User: The target is signal peptidase I from Chloroflexota, possibly just one domain of it, and the binder is a nanobody. Where is the site?

Target: MNNLLLFIKQFRLFNISGQSMLPILSDGDVVITTSRIDFFQRGSIIVFTHNSNKEILFVKRIIGLPTEILNCNESFENIIIDSDEIFVLGDNQLDSFDSRKYGPIKMDQVLGKIIFRVWPLNKFGLIK

Starting nanobody: EVQLVESGGGLVQAGGSLRLSCVASGIDYNFEYAAWYRQPPGNERDWVATIYDDELYYADSVKGRFTVSRDNAKNTLYLQMNSLEPEDTATYYCWDMGPIIWGQGTLVTVSS

Backbone model:
Amino acid sequence: MNNLLLFIKQFRLFNISGQSMLPILSDGDVVITTSRIDFFQRGSIIVFTHNSNKEILFVKRIIGLPTEILNCNESFENIIIDSDEIFVLGDNQLDSFDSRKYGPIKMDQVLGKIIFRVWPLNKFGLIK
Amino acid sequence: EVQLVESGGGLVQAGGSLRLSCVASGIDYNFEYAAWYRQPPGNERDWVATIYDDELYYADSVKGRFTVSRDNAKNTLYLQMNSLEPEDTATYYCWDMGPIIWGQGTLVTVSS
Repeated sequence: MNNLLLFIKQFRLFNISGQSMLPILSDGDVVITTSRIDFFQRGSIIVFTHNSNKEILFVKRIIGLPTEILNCNESFENIIIDSDEIFVLGDNQLDSFDSRKYGPIKMDQVLGKIIFRVWPLNKFGLIK
Repeated sequence: EVQLVESGGGLVQAGGSLRLSCVASGIDYNFEYAAWYRQPPGNERDWVATIYDDELYYADSVKGRFTVSRDNAKNTLYLQMNSLEPEDTATYYCWDMGPIIWGQGTLVTVSS
């Protein structure tokens, strides 16, 4: 019973707000996250807190992994990701406040990984 | 270093078709999450189409007329543009999630 309760408690529902994850996630989508993240994978979508305002949650995609060096057409220099950091980006390349503005985030800011969309029903399914 | 090179743009009459290509430099490149954007003259860049694994997404203005696809054996992303309208005139850019890169663009001009 305690293991089942811990297993269930890892899951949370979130309502997606804003346009930064278009077209993959739309305003009003409802998703399930898991707090069990054994390791961070490139391409995973995460929910995390912003350092300056812990009550605001952000949803972004992991683009850069710990210890990687990113080459970006939009940057004058390579971005070096520390061993405890990840680099995140919104899917909407035209309207996203992400690591291009505030740099890599610490892995301990991450609350969960999005694994499933439950609403709307015509988009029901796994999120990769 | 990976580079994206767009091609296939040009002058076309309204109602015509063009196929744009975006070729990635590098061996075994894979467009798992990639997109087309466009910038009309004097305007901001707009989203056109996205391929995400097996899913395809289109801006409302191009649905039914444009098709995004990929051929990973050729390291190429495609945009098939049919029933072109003068409002489709723009420089078209490909984008890829991998190393967060943009191509240099290919100009499409649709005349009346």

Model: The site spans the target's loop residues P23 and I24, strand residues R61, I63, F87 and L89, and loops around N73 and D91, with K128 at the chain's end. Numbering is sequential along each chain, with no antibody scheme. All structures and outcomes here come from computed models of the complex, not from measurement.

User: What does M to L at position 97 do? This CDR3 methionine rests against the target's R61 and I63.

Model: It is predicted to be neutral, so the starting design remains the current lead. Leucine reaches the same two residues, and one medium-sized hydrophobic side chain seems able to replace the other.

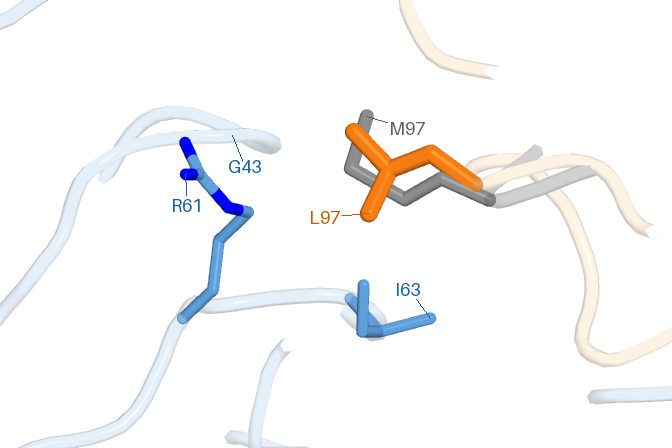
M to L at position 97 beside target G43, R61 and I63, with the old side chain gray, the new one orange and target residues blue. Throughout, dashed lines are the polar contacts of just the one model drawn; the text goes by what most predictions agree on, which may be fewer bonds.

User: Next come Y to F at position 52, Y to V at 57 and P to G at 99. In CDR2, Y52 touches target I24 and hydrogen-bonds to R61 and the K128 backbone, while Y57 lies on P23 and I24. CDR3's P99 grazes target N71 and C72.

Model: This mutant is predicted to bind worse, and no reliable pose emerges. Losing a hydroxyl, shrinking an aromatic side chain or loosening CDR3 could each be responsible.

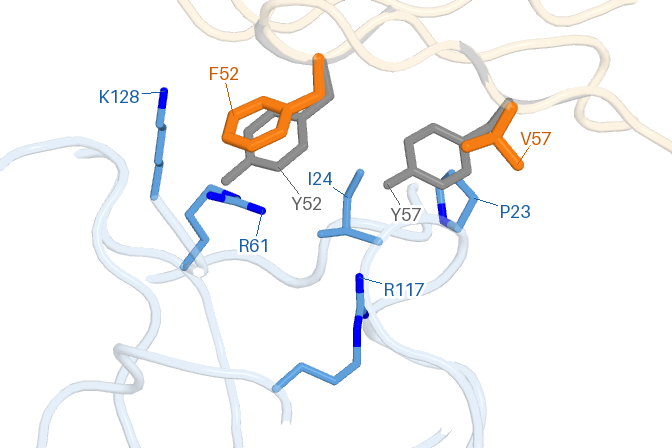
Y to F at 52 and Y to V at 57, overlaid on the earlier pose near target P23, I24, R61 and K128.

User: What about Y to Q at position 33, T to S at 50 and P to G at 99? CDR1's Y33 meets target R61 and hydrogen-bonds to D91, CDR2's T50 touches P23, and P99 skims N71 and C72.

Model: The predicted effect is negative, with the binder's placement uncertain. All three changes remove nonpolar surface, which may weaken packing, but their effects cannot be separated.

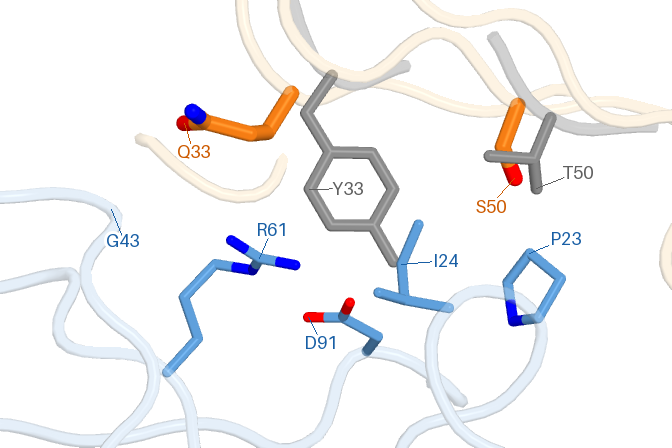
Y to Q at 33 and T to S at 50, near target P23, R61 and D91.

User: And D to Q at position 53? That CDR2 aspartate forms a salt bridge with target K128.

Model: The change is predicted to be tolerated, without displacing the current lead. Glutamine only brushes K128, so the salt bridge appears dispensable, as charge pairs exposed to water often are.

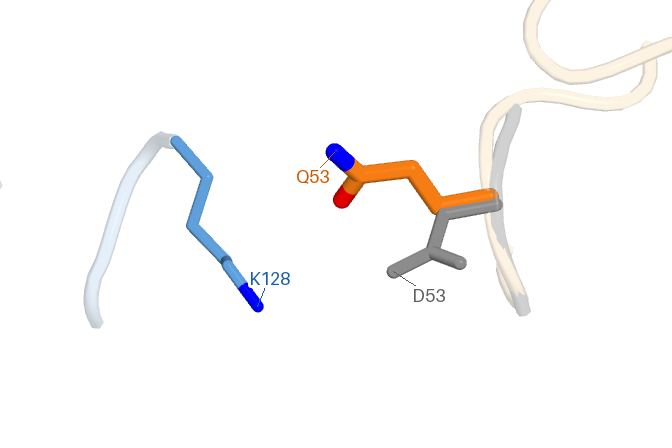
D to Q at 53, beside target K128.

User: Consider Y to K at position 57 with I to N at 101. Y57 covers target P23 and I24, and CDR3's I101 leans on N73.

Model: The pair is predicted to be deleterious, and the models settle on no dependable arrangement. Both changes put more polar groups in place of packing surfaces, and either might account for the loss.

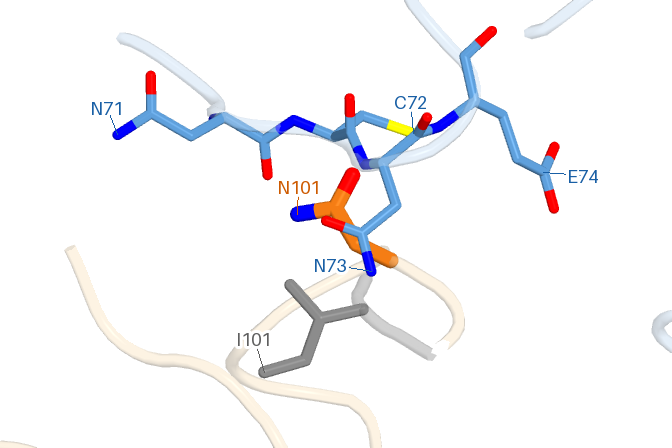
I to N at 101, overlaid on the earlier pose near target C72, N73 and E74.

User: How about M to E at position 97, where methionine contacts target R61 and I63?

Model: It is predicted to be severely damaging, leaving no trustworthy pose. Although R61 offers a positive charge, burying a carboxylate beside hydrophobic I63 probably costs more than any pairing repays.

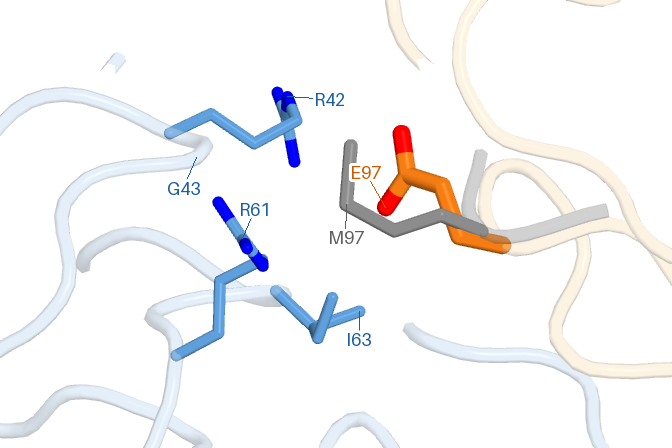
M to E at 97, near target R42, R61 and I63.

User: Take Y to M at position 33 and I to D at 100. Y33 contacts target R61 and D91, while CDR3's I100 sits among I63, C72, F87 and L89.

Model: Binding is predicted to be weaker, and the pose is unresolved. Aspartate in that hydrophobic patch is the chemical suspect, although the change at 33 may contribute.

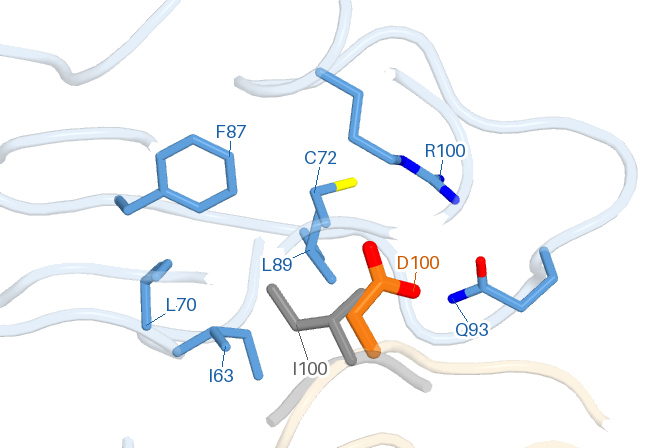
I to D at 100, among target I63, C72, F87 and L89.

User: What happens with Y to L at position 33, D to P at 53 and I to M at 101? The old residues touch target R61 and D91, K128, and N73, respectively.

Model: This mutant is predicted to bind far better and becomes the current lead. L33 keeps the R61 contact, P53 has no lasting target contact, and M101 still lies against N73. Elsewhere, the binder's M97 leaves R61, while Y52 gains packing against P23 and D91 and takes over hydrogen bonding to D91. A smaller neighbor at 33 or a stiffer CDR2 may help Y52 settle there, but no single change can take the credit.

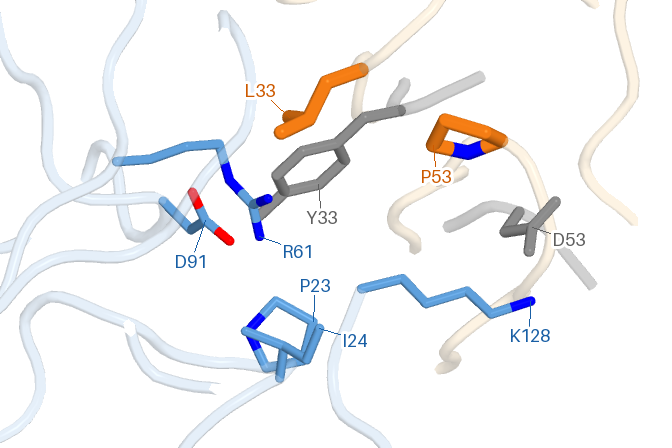
Y to L at 33 and D to P at 53, near target P23, R61, D91 and K128.

User: From there, what does Y to Q at position 52 do? The tyrosine now touches target P23, I24 and D91, with a hydrogen bond to D91.

Model: The predicted effect is strongly negative, and no credible pose remains. Glutamine can hydrogen-bond, but it probably cannot both cover the nonpolar loop and reach D91 as a tyrosine does.

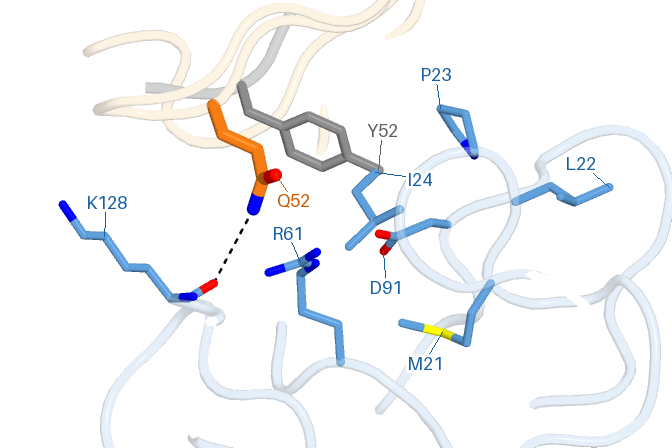
Y to Q at 52, near target P23, I24, R61 and D91.

User: And T to D at position 50, where threonine rests on target P23?

Model: Much weaker binding is predicted, with no well-defined complex. Proline's ring offers nothing to compensate a charge, so aspartate would likely shed water without gaining a partner.

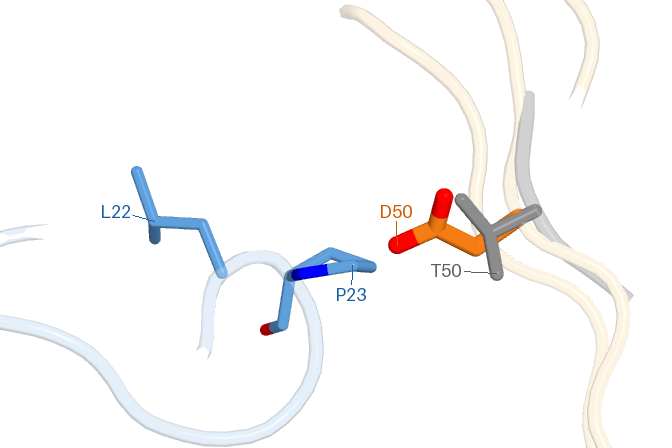
T to D at 50, overlaid on the earlier pose beside target L22 and P23.

User: Another mutant combines T to V at position 50, Y to L at 52 and I to F at 100. T50 meets target P23, Y52 spans P23, I24 and D91, and I100 contacts F87, L89 and the target's own R100.

Model: Together they are predicted to be highly deleterious, and the docking is uncertain. Leucine cannot hydrogen-bond to D91, and phenylalanine may crowd its patch. Valine's separate effect is unknown.

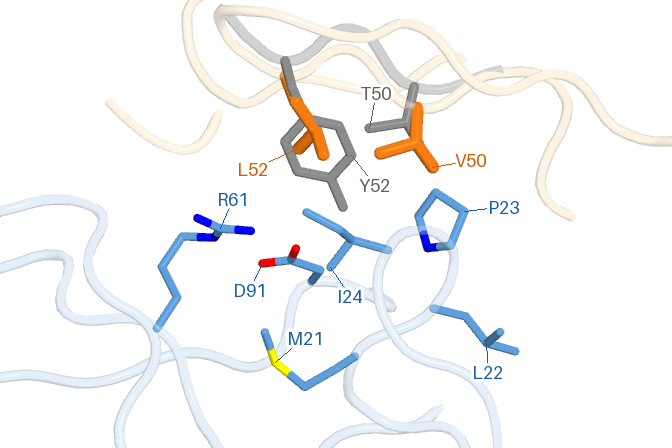
Y to L at 52 and T to V at 50, overlaid on the earlier pose near target P23, I24 and D91.

User: What of L to P at position 33, T to S at 50 and Y to T at 57? L33 touches target R61, T50 touches P23, and Y57 touches P23 and I24.

Model: The mutant is predicted to bind far worse and yields no convincing pose. Smaller side chains may leave P23 poorly covered, or proline may distort the end of CDR1.

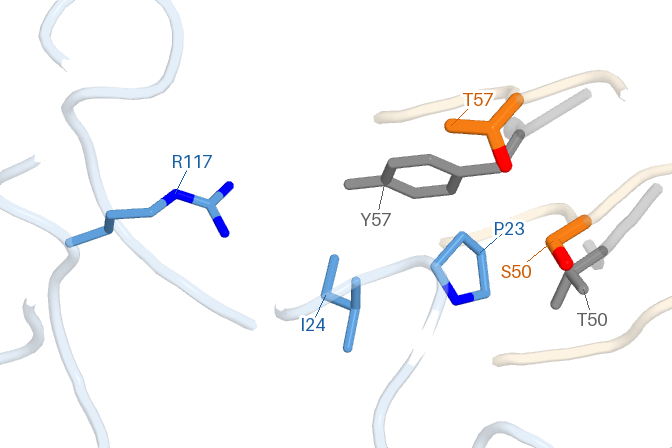
Y to T at 57 and T to S at 50, near target P23, I24 and R117.

User: Suppose we have Y to F at position 52, I to F at 100 and M to I at 101. Y52 contacts target P23, I24 and D91, I100 contacts F87, L89 and R100, and M101 contacts N73.

Model: These are predicted to be very damaging, with no reliable placement. Phenylalanine at 52 keeps the ring but lacks the hydroxyl for D91. That is a plausible cause, though extra bulk at 100 or the return to isoleucine at 101 could also matter.

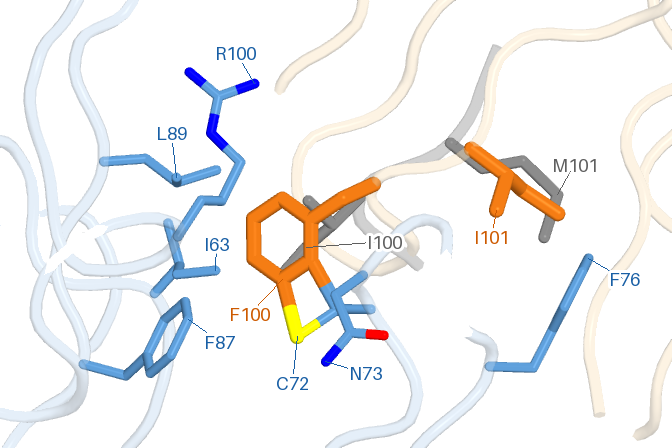
I to F at 100 and M to I at 101, near target I63, N73, F87 and L89.

User: How do L to Y at position 33 and D to W at 54 fare? L33 lies against target R61, and CDR2's D54 forms a salt bridge with K128.

Model: They are predicted to be advantageous, and this mutant is now the current lead. Y33 touches G43 as well as R61, and W54 lies against K128. Aromatic rings suit the long side chains of arginine and lysine, which may explain the gain, though either change could supply it. Tyrosine's return also suggests that leucine was not essential to the earlier improvement.

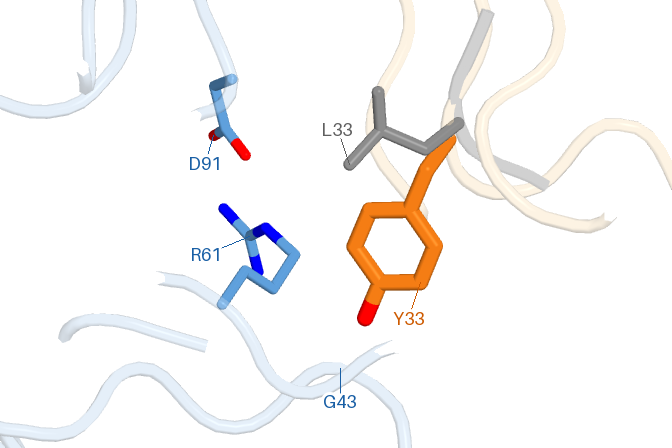
L to Y at 33, near target G43, R61 and D91.

User: What about Y to R at position 52, M to G at 97 and I to E at 100? Y52 contacts target P23, I24, R61 and D91, M97 meets I63 and D91, and I100 meets F87, L89 and R100.

Model: The predicted effect is sharply negative, and the binder adopts a different pose. There, R52 forms a salt bridge with target E85 and a hydrogen bond to the P104 backbone, but sits near the like charge of K106. G97 grazes target H50, N51 and F58, and E100 touches target F97. Replacing three packing side chains at once probably removes the fit to the original site.

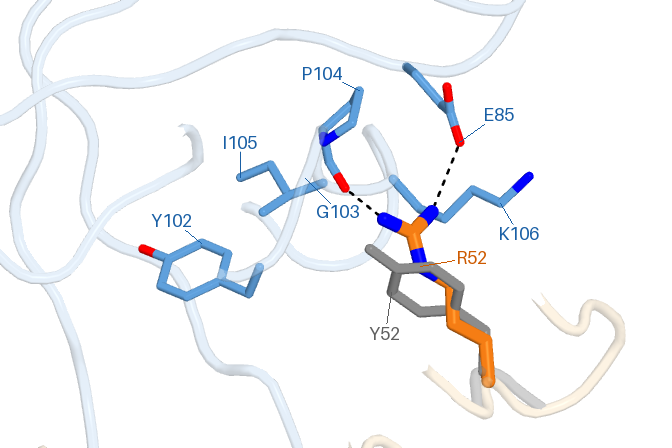
Y to R at 52, with the earlier binder overlaid on the mutant's pose, near target E85, P104 and K106.

User: And P to R at position 99? The proline makes only glancing contact with target N71.

Model: This change is predicted to be beneficial and is carried into the current lead. Arginine merely brushes N71 and C72, so its own contacts hardly explain the gain. However, the binder's I100 regains contact with C72, and its framework W102 regains a backbone hydrogen bond to N73. Arginine may let CDR3 sit more closely against that loop.

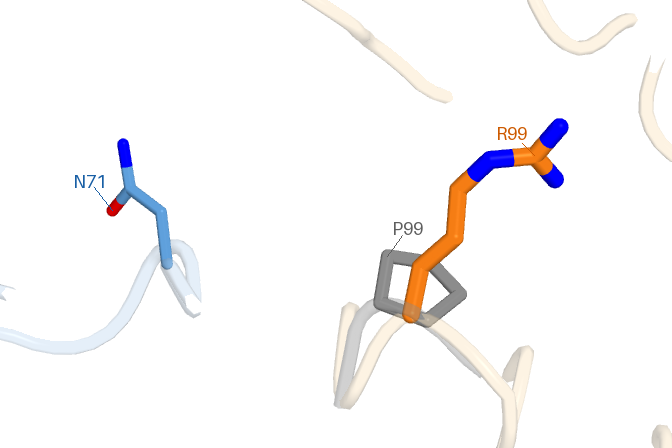
P to R at 99, beside target N71.

User: What does M to W at position 97 do, given methionine's contacts with target I63 and D91?

Model: It is predicted to bind more weakly, so methionine stays. Tryptophan touches I63, L89, D91 and Q93 and hydrogen-bonds to the G90 backbone, but the binder's W102 loses its backbone bond to N73. The bulky ring may push CDR3 out of position despite making more contacts.

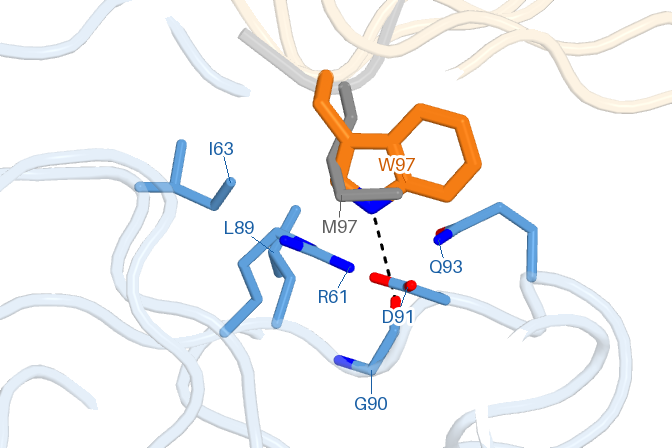
M to W at 97, near target I63, L89, G90, D91 and Q93.

User: Which design comes out best overall?

Model: It carries D to P at position 53, D to W at 54, P to R at 99 and I to M at 101, with position 33 back at tyrosine. It is predicted to bind far better than the start, with a confidently modelled interface.

Its sequence is: EVQLVESGGGLVQAGGSLRLSCVASGIDYNFEYAAWYRQPPGNERDWVATIYPWELYYADSVKGRFTVSRDNAKNTLYLQMNSLEPEDTATYYCWDMGRIMWGQGTLVTVSS

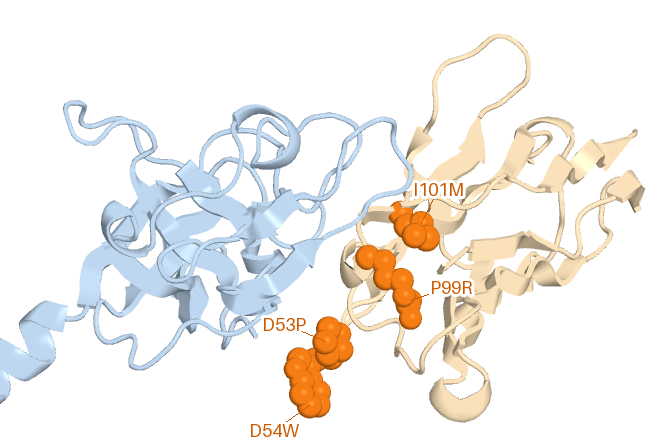
The whole final complex, with the target pale blue, the binder pale orange and side chains that differ from the start as orange spheres.

User: So what does this target want from a binder?

Model: The predictions favor tyrosine at binder position 52, with its ring on target P23 and I24 and a hydrogen bond to D91. Binder W47, uncharged T50 and Y57 complete the cover over P23. Position 97 suits a medium hydrophobic side chain beside I63, and isoleucine at 100 fits the patch around F87 and L89, although that position only changes in combinations.

Around this core, the favored design places aromatics at 33 and 54 against target R61 and K128, arginine at 99, and M101 and the W102 backbone against N73. Binder Y37 and W95, never varied, contact Q93. Salt bridges to K128 appear unnecessary.

The predictions argue against acidic residues at 50, 97 and probably 100, against tryptophan at 97, and against giving up Y52.